Side-chain swaps in a minibinder against an archaeal KaiC-like domain-containing protein

Target sequence: MSEGDVQRMPTGVADFDSILQGGLPKGSVVLLLGDVGGGGLEFALTSAAKIGIVKEFPDTRSFMLGDAGKAGVLPDKISYVTFSRSKEDILQEVKLSFNKDFYESLKGTLLFKDFSKDYFVHTVVPTNWLDSEESGLFSDKKNDGLLESMADFFDVNAPNSLVIIDSLTDLVVSESINFQDVIALLKGVQRMAKKWGAVFYVMLTDEILDRKRQQMVIDSVDGVLKFEWARFHHTSKRQRYLYVEKFMSVLPHLDQERIARFATLITAQSGFVVINTERVG

Starting minibinder: GSLEEQIVIQARAYIANPGEKNEMVELAKKPNLSEIIKAMLKDLSDDELDSLQATVFSLFEEVDRETGDKFSDVSYFLKVVYLRVLLVKKKRAQ

In silico complex, binder last:
């Protein structure tokens, strides 16, 4: 290892952190690629909930993070960025889906940033449907677009943090947002995340972009975690899987260990968990 | 017995016979488990909370070691007790 080993942020998914040798390198921009029901959202929320619990109750570190993850460095803050979903919608989904301790942790830990007013400007969505308490004075500082406002937000809030973007899908499907500008922002974030010591979880629905455009997104991030369903063998059972599709600091280790994919589960009690590592041959 | 003693008994009963009916397993499945635990901790002294915290941590390690099932209902129950003890101690210190 080089001098001044790179600090790692635990994901909070213990068996995954074991394979990551403690977690994700700080400064990593990570694309969470998959269907809405594939587990990417639950992965991000579980990660944030467990970090929040450990920050409030340090004695829980071993319980929540496991042997590998407990050695990692926790972010100072966790931001949750939305464009079409409200804070209340996210918290209600969590309340219905996860145990009370995860809900309380997320409610107390997440710094929500709702860009819906900027996102829906000049759309068919009436402004009075956008229940934003930030109308008026601070919304008057128009900086020529949503993406610039996002960059300003990151400049203030990304240092030493985890930033969850829910979701890049919203940005790439909008007719009013230039795709090349989204790519430029991603590349800028990738460069700055290293200096900030930040970890970004960037959610994207699989197959929403054509192959060329999706590859451009993939080329603009450090790592890609893919969340898929697989149907098995002579049953109607479906199994969720996590794949590491790109991650230079991770892939050689996975190849050496012959790891093909991670069988995963989502439960109210534990959130997103890895239940098995599946190996080639 | 005391709450602490009953938790030890139920956790070890689970280790010995994981397929048998277990009161701790049934409580772990309830959506209001946190409120149930809060009520159970209400009248414990600070010393009793300290003892329970240490015991639950030790039991969690024992369940994990002996069963290998880190997602068991018993492991979850023990985690909830541990978090609730910490929350009570935090509030009493304020």
């Amino acid at each position: 290892m080089s001098e001044g080993d790179v600090q790692r942020m635990p994901t909070g998914v213990a068996d995954f952190d074991s394979i990551l040798q403690g977690g994700l390198p700080k400064g990593s921009v990570v694309l969470l690629l998959g269907d809405v029901g594939g587990g990417g959202l639950e992965f991000a929320l579980t990660s944030a909930a467990k970090i929040g619990i450990v920050k409030e109750f340090p004695d829980t570190r071993s319980f929540m993070l496991g042997d590998a993850g407990k050695a990692g460095v926790l972010p100072d803050k966790i931001s949750y960025v939305t464009f079409s979903r409200s804070k209340e919608d996210i918290l209600q989904e969590v309340k219905l889906s996860f145990n009370k301790d995860f809900y309380e942790s997320l409610k107390g830990t997440l710094l929500f940033k709702d860009f819906s007013k900027d996102y829906f400007v000049h759309t068919v969505v009436p402004t009075n449907w956008l229940d934003s308490e930030e109308s008026g004075l601070f919304s008057d500082k128009k900086n020529d677009g949503l993406l610039e406002s996002m960059a300003d937000f990151f400049d203030v809030n990304a240092p030493n943090s985890l930033v969850i973007i829910d979701s890049l899908t919203d940005l790439v499907v909008s007719e009013s947002i230039n795709f090349q500008d989204v790519i430029a922002l991603l590349k800028g974030v990738q460069r700055m995340a290293k200096k900030w010591g930040a970890v970004f979880y960037v959610m994207l629905t699989d197959e929403i972009l054509d192959r060329k455009r999706q590859q451009m997104v993939i080329d603009s991030v450090d790592g890609v975690l893919k969340f898929e369903w697989a149907r098995f063998h002579h049953t109607s059972k479906r199994q969720r899987y996590l794949y590491v599709e790109k991650f230079m600091s991770v892939l050689p280790h996975l190849d050496q260990e012959r790891i093909a994919r991670f069988a995963t589960l989502i439960t109210a009690q534990s959130g997103f968990v890895v239940i098995n590592t599946e190996r080639v041959g | 017995g005391s709450l602490e003693e009953q938790i030890v008994i139920q956790a070890r009963a689970y280790i010995a016979n994981p397929g048998e009916k277990n009161e701790m397993v049934e409580l772990a499945k309830k959506p209001n488990l946190s409120e149930i635990i809060k009520a159970m901790l209400k009248d414990l002294s600070d010393d009793e909370l300290d003892s329970l915290q240490a015991t639950v941590f030790s039991l969690f390690e024992e369940v994990d070691r002996e069963t290998g099932d880190k997602f068991s209902d018993v492991s979850y129950f023990l985690k909830v007790v541990y978090l609730r003890v910490l929350l009570v101690k935090k509030k009493r210190a304020q």

Every structure and outcome here is a computational prediction, and none was measured in the lab.

1. Q53H was predicted to bind worse than the starting design. Gln53, on the binder's helix 4, had hydrogen-bonded to the target's Asp59. The histidine variant could not be placed reliably, so I could only infer that a rigid ring fitted poorly beside that carboxylate. The starting design remained the current lead.

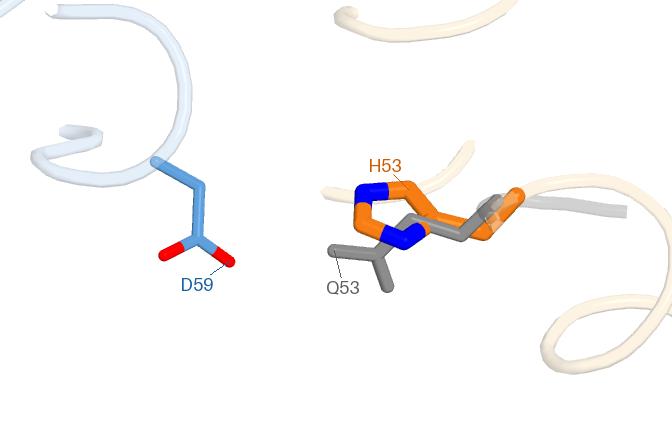
Q53H beside the target's Asp59, with the old side chain in gray, the new one in orange and the target's residues in blue. Throughout, dashed lines are the polar contacts of just the one model drawn; the discussion ignores those that don't recur across predictions.

2. K79W with V80R was computed to be strongly unfavorable. On helix 5, Lys79 had lain against the target's Phe63, and Val80 had just grazed its Asp101. No dependable binding mode remained. Both swaps added bulk and may have crowded the interface, but their effects could not be separated.

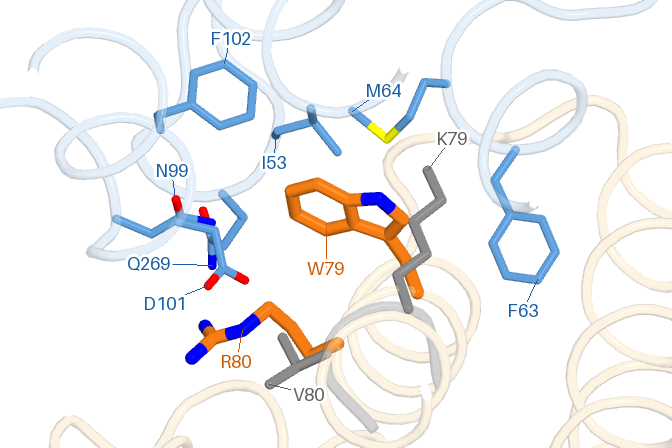
K79W and V80R among target residues including Phe63, Asn99, Asp101 and Gln269.

3. With F71L and Y82K, the modelled interface deteriorated sharply. The binder's loop residue Phe71 had rested on the target's Val273, while Tyr82 on helix 5 had covered the target's Asp59, Thr60 and Phe63. The variant had no convincing pose. Lysine might seem a good partner for Asp59, but it probably could not replace a broad aromatic face, and the smaller side chain at 71 may also have contributed.

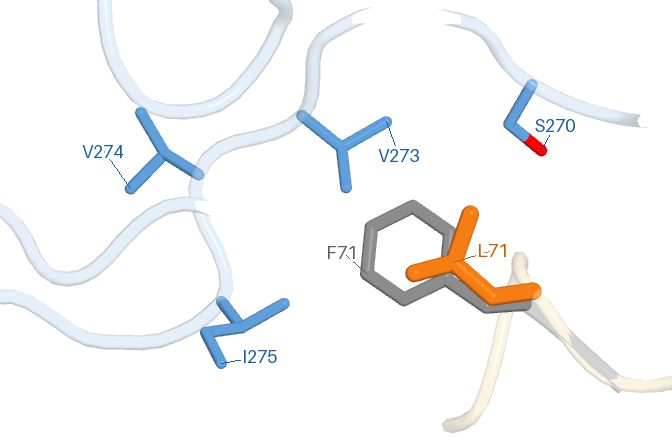
F71L laid onto the earlier design's pose, with the target's Ser270, Val273, Val274 and Ile275.

4. F60N alone was predicted to destabilize the complex severely. Phe60 on helix 4 had packed against the target's Phe63, and with asparagine there the binder's placement became uncertain. A small polar amide was presumably a poor substitute for hydrophobic surface next to that ring.

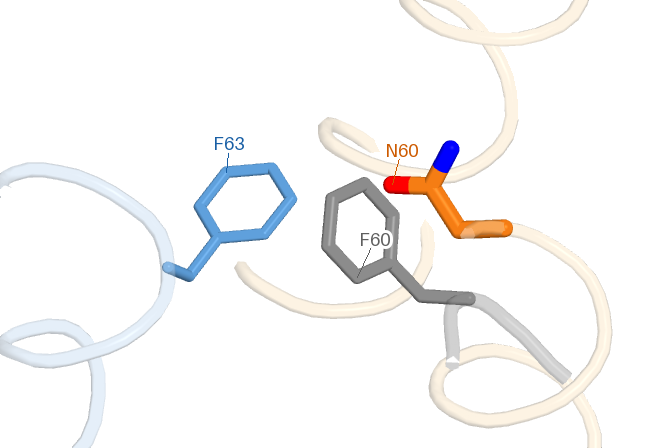
F60N next to the target's Phe63.

5. The design carrying F57L and Y82N was predicted to bind far worse. The binder's Phe57 on helix 4 and Tyr82 on helix 5 had both met the target's Phe63, with the tyrosine also reaching Asp59 and Thr60. No trustworthy arrangement emerged without them. Removing both rings likely stripped too much packing from this patch, though neither swap could be blamed alone.

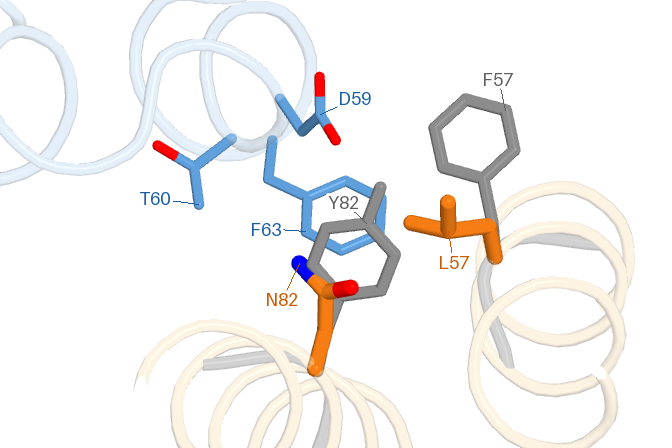
Y82N and F57L laid onto the earlier design's pose, with the target's Asp59, Thr60 and Phe63.

6. S34R was predicted to stabilize the complex. Ser34 on helix 3 had scarcely reached the target's Lys100 and Asp101, whereas arginine lay against both and formed a salt bridge with Asp101. Its length and positive charge apparently let it span a gap that serine could not. Elsewhere, the binder's Phe57 picked up the target's Ser62, and Tyr82 gained a hydrogen bond to the target backbone at Asp59. This design became the current lead.

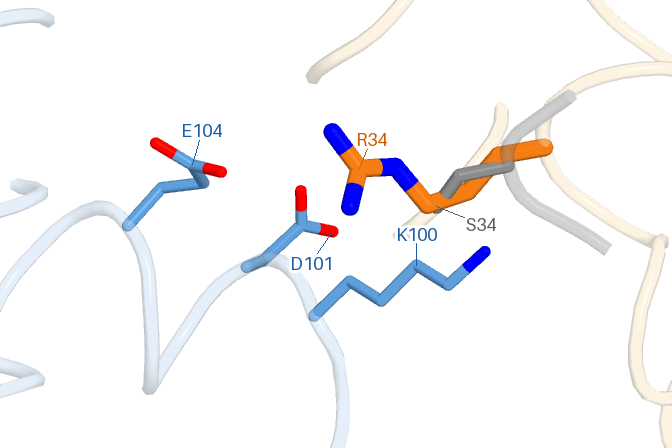
S34R with the target's Lys100, Asp101 and Glu104.

7. R34K was computed to be highly unfavorable relative to the current lead. In place of arginine's packing and its salt bridge to the target's Asp101, there was no well-defined complex to inspect. Since lysine kept the charge, the longer reach and flat, hydrogen-bonding guanidinium group may have mattered, although the contacts did not explain so large a loss. Arg34 stayed.

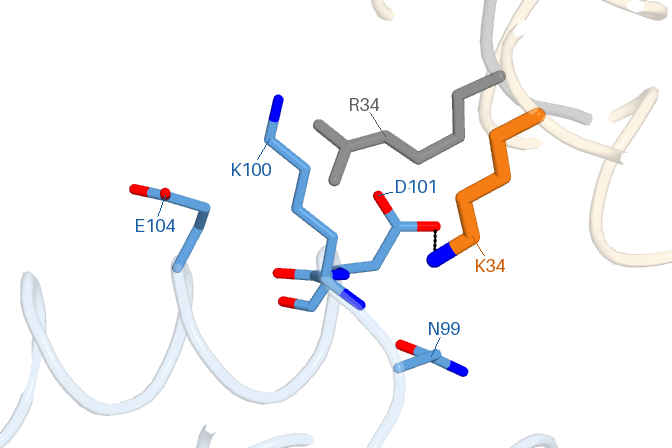
R34K with the target's Asn99, Lys100, Asp101 and Glu104.

8. K70Q left the modelled interface essentially unchanged in quality. Lys70, in a binder loop, had formed a salt bridge with the target's Asp15, which glutamine only brushed. That ion pair seemed to contribute little, as often happens when water competes for the charges. The swap was not carried forward.

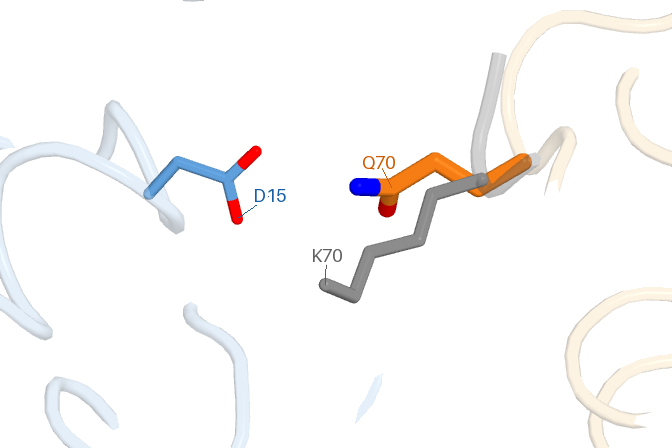
K70Q beside the target's Asp15.

9. Together, V56M and L86G were predicted to destabilize the complex greatly. Val56 on helix 4 had made no persistent target contact, while Leu86 on helix 5 had leaned on the target's Phe57 and Asp59. The variant could not be positioned with confidence. Glycine removed that side chain and could have loosened the helix, but a cost from methionine could not be excluded.

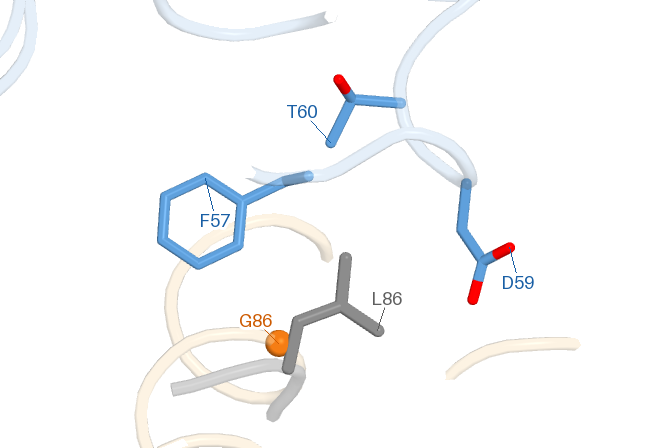
L86G with the target's Phe57, Asp59 and Thr60.

10. F71A combined with R84Y was predicted to bind much worse. The binder's Phe71 had contacted the target's Val273, and Arg84 on helix 5 had made a salt bridge with the target's Asp101. One swap removed a hydrophobic ring and the other a complementary charge. Either or both could have accounted for the absence of a credible pose.

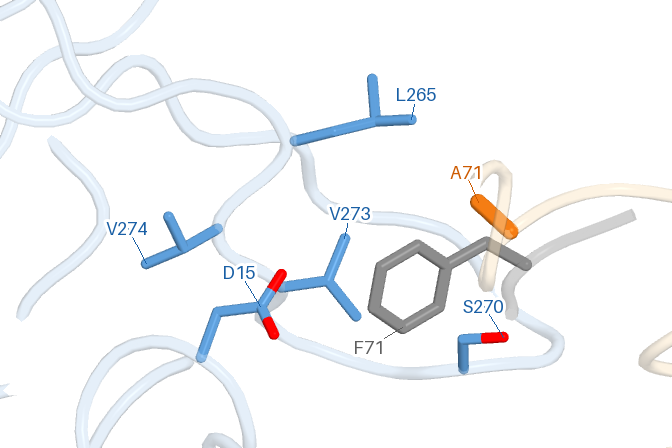
F71A among the target's Asp15, Leu265, Ser270, Val273 and Val274.

11. With F71Y and D73G, the modelled interface improved. Tyr71 preserved the loop's packing against the target's Val273 and extended it to Ser270, a plausible neighbor for a ring with a polar tip. Asp73 on helix 5 had hydrogen-bonded to the target's Gln269 at the start but hardly touched it in the current lead, and glycine made no lasting contact. The gain could have come from either swap, and both were kept in the new lead.

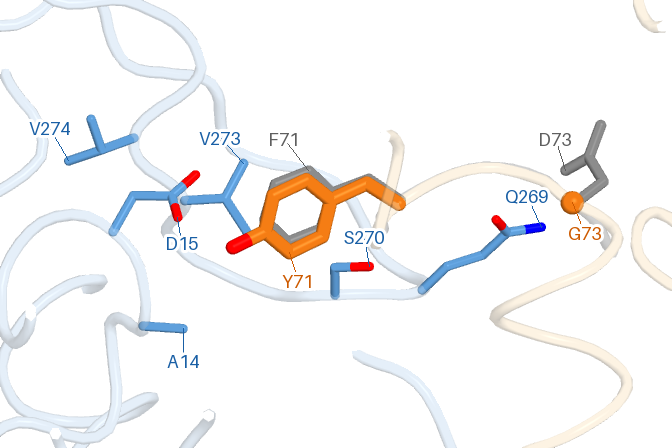
F71Y and D73G with target residues including Asp15, Gln269, Ser270 and Val273.

12. L87I was computed to be favorable and joined the current lead. At this helix 5 position, leucine and isoleucine both sat against the target's Phe57. The beta-branched shape may have fitted the ring better, but the contacts themselves showed no reason for the gain.

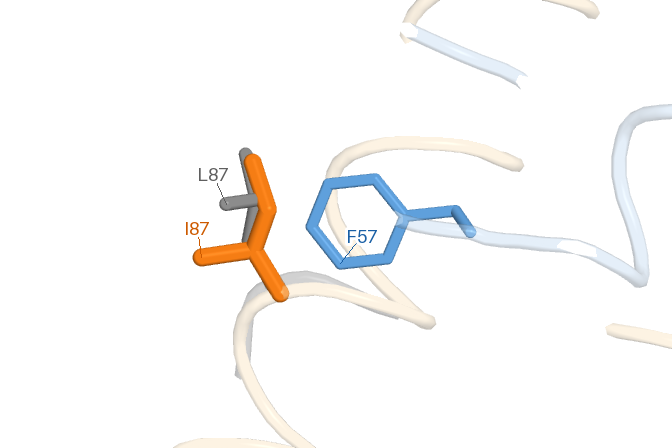
L87I against the target's Phe57.

13. The design with Q53A and F60I was predicted to bind better. On helix 4, Ala53 gave up the hydrogen bond to the target's Asp59, while Ile60 maintained the packing on its Phe63. The binder also lost the contacts from Phe57 to the target's Ser62 and from Leu86 to Asp59, along with Tyr82's hydrogen bond to the Asp59 backbone, so the contacts did not explain the improvement. Set beside Q53H and F60N, the result suggested that position 53 could do without its hydrogen bond and that position 60 needed hydrophobicity more than a ring. Both swaps entered the current lead.

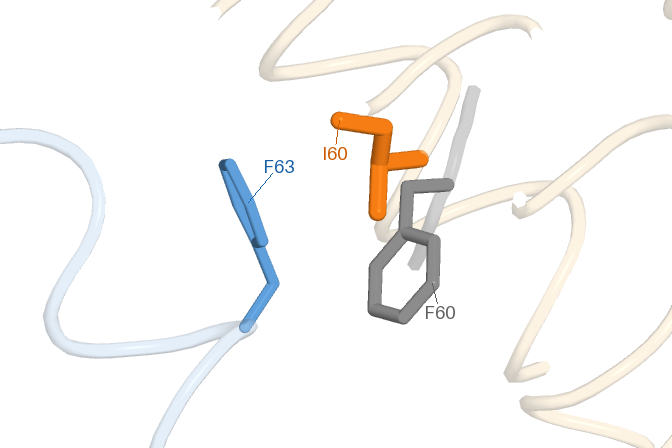
F60I next to the target's Phe63.

14. L86I made the modelled interface deteriorate drastically. The binder's Leu86 had packed against the target's Phe57, and its isomer left no reliable pose. Branching closer to the backbone may have spoiled the fit, even though the same swap had been favorable one residue along. Leu86 was retained.

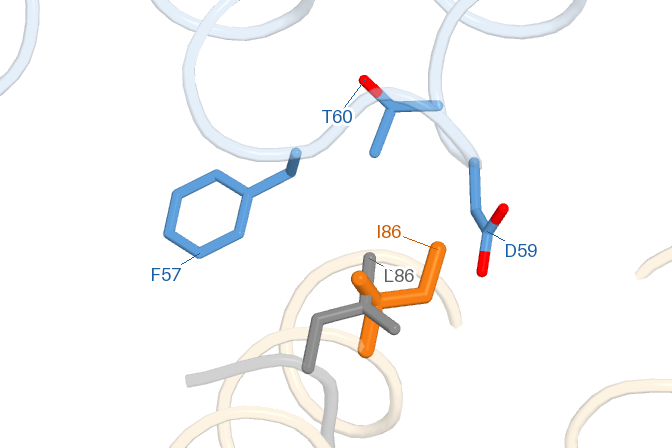
L86I with the target's Phe57, Asp59 and Thr60.

15. E61L was computed to be roughly neutral. Glu61 on helix 4 had no regular target partner, and leucine only skimmed the target's Phe63, probably too lightly to bury much surface. Meanwhile the binder's Tyr76 gained packing on the target's Asn99, and the binder's Lys90 lost its packing on the target's Phe57. The current lead was unchanged.

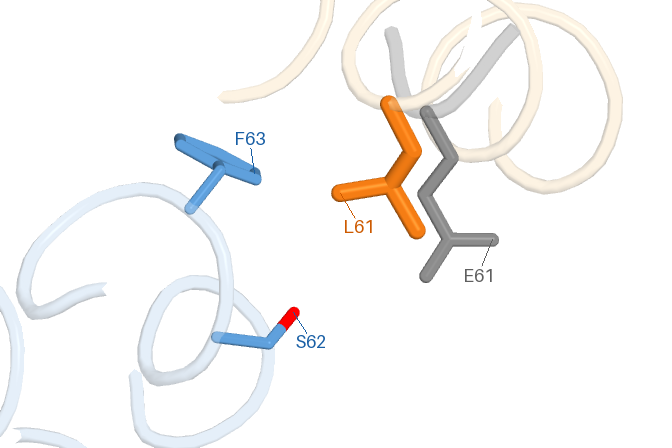
E61L near the target's Ser62 and Phe63.

16. R34E with L86F was predicted to destabilize the complex substantially. The binder's Arg34 had hydrogen-bonded to the target's Asn99, lain along Lys100 and paired with Asp101, whereas Glu34 brought a negative charge close to that aspartate. Phe86 met the target's Asp59 and Thr60 instead of its Phe57, and the binder's Tyr82 lost its packing on Asp59 and Thr60. New contacts from the binder's Glu35, Tyr71 and Tyr76 to the target's Lys100, Ile275 and Asn99, respectively, did not compensate. Charge repulsion and displaced packing were both plausible causes, and neither swap was kept.

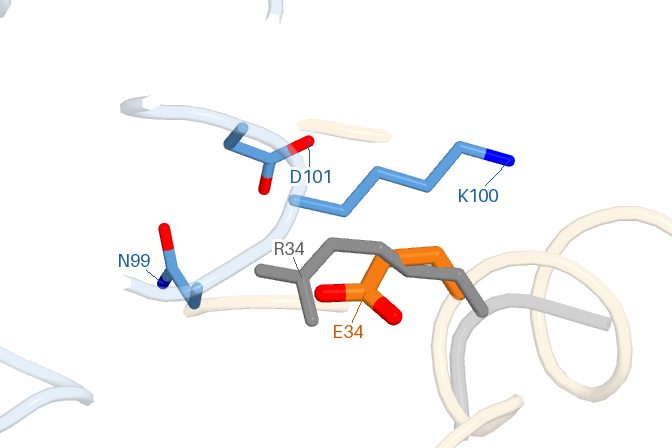
R34E with the target's Asn99, Lys100 and Asp101.

The best overall was design 13, which carried S34R, Q53A, F60I, F71Y, D73G and L87I. It was predicted to bind far better than the start, with a confidently modelled interface.

Final minibinder: GSLEEQIVIQARAYIANPGEKNEMVELAKKPNLREIIKAMLKDLSDDELDSLAATVFSLIEEVDRETGDKYSGVSYFLKVVYLRVLIVKKKRAQ

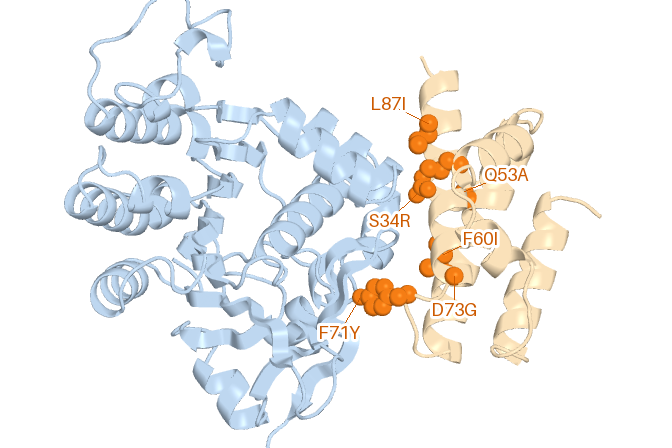
The whole final complex, with the target in pale blue, the binder in pale orange and the side chains that differ from the start as orange spheres.

The predictions favored hydrophobic cover for the target's Phe63 and Phe57. The binder's Phe57, Ile60, Lys79 and Tyr82 gathered around Phe63, with position 60 accepting phenylalanine or isoleucine but not asparagine. The target's Phe57 was met by the binder's Leu83, Leu86, Ile87 and Lys90, and shape appeared to matter there, with leucine preferred at 86 and isoleucine at 87. An aromatic residue at binder position 71, tyrosine in the best design, covered the target's Val273 and Ser270.

Among polar contacts, the clearest predicted preference was for arginine at binder position 34, which joined Arg84 in pairing with the target's Asp101. The binder's Lys90 also paired with the target's Glu56, and the binder's Ala28 backbone and Tyr76 met the target's Gln269, though these positions were never varied. The polar contacts of binder positions 53, 70 and 73 looked dispensable. The predictions disfavored lysine at 34 and histidine at 53, as well as paired swaps that included an acid at 34, extra bulk at 79 and 80, loss of Arg84 or Leu86, or removal of the binder's rings at 57, 71 or 82.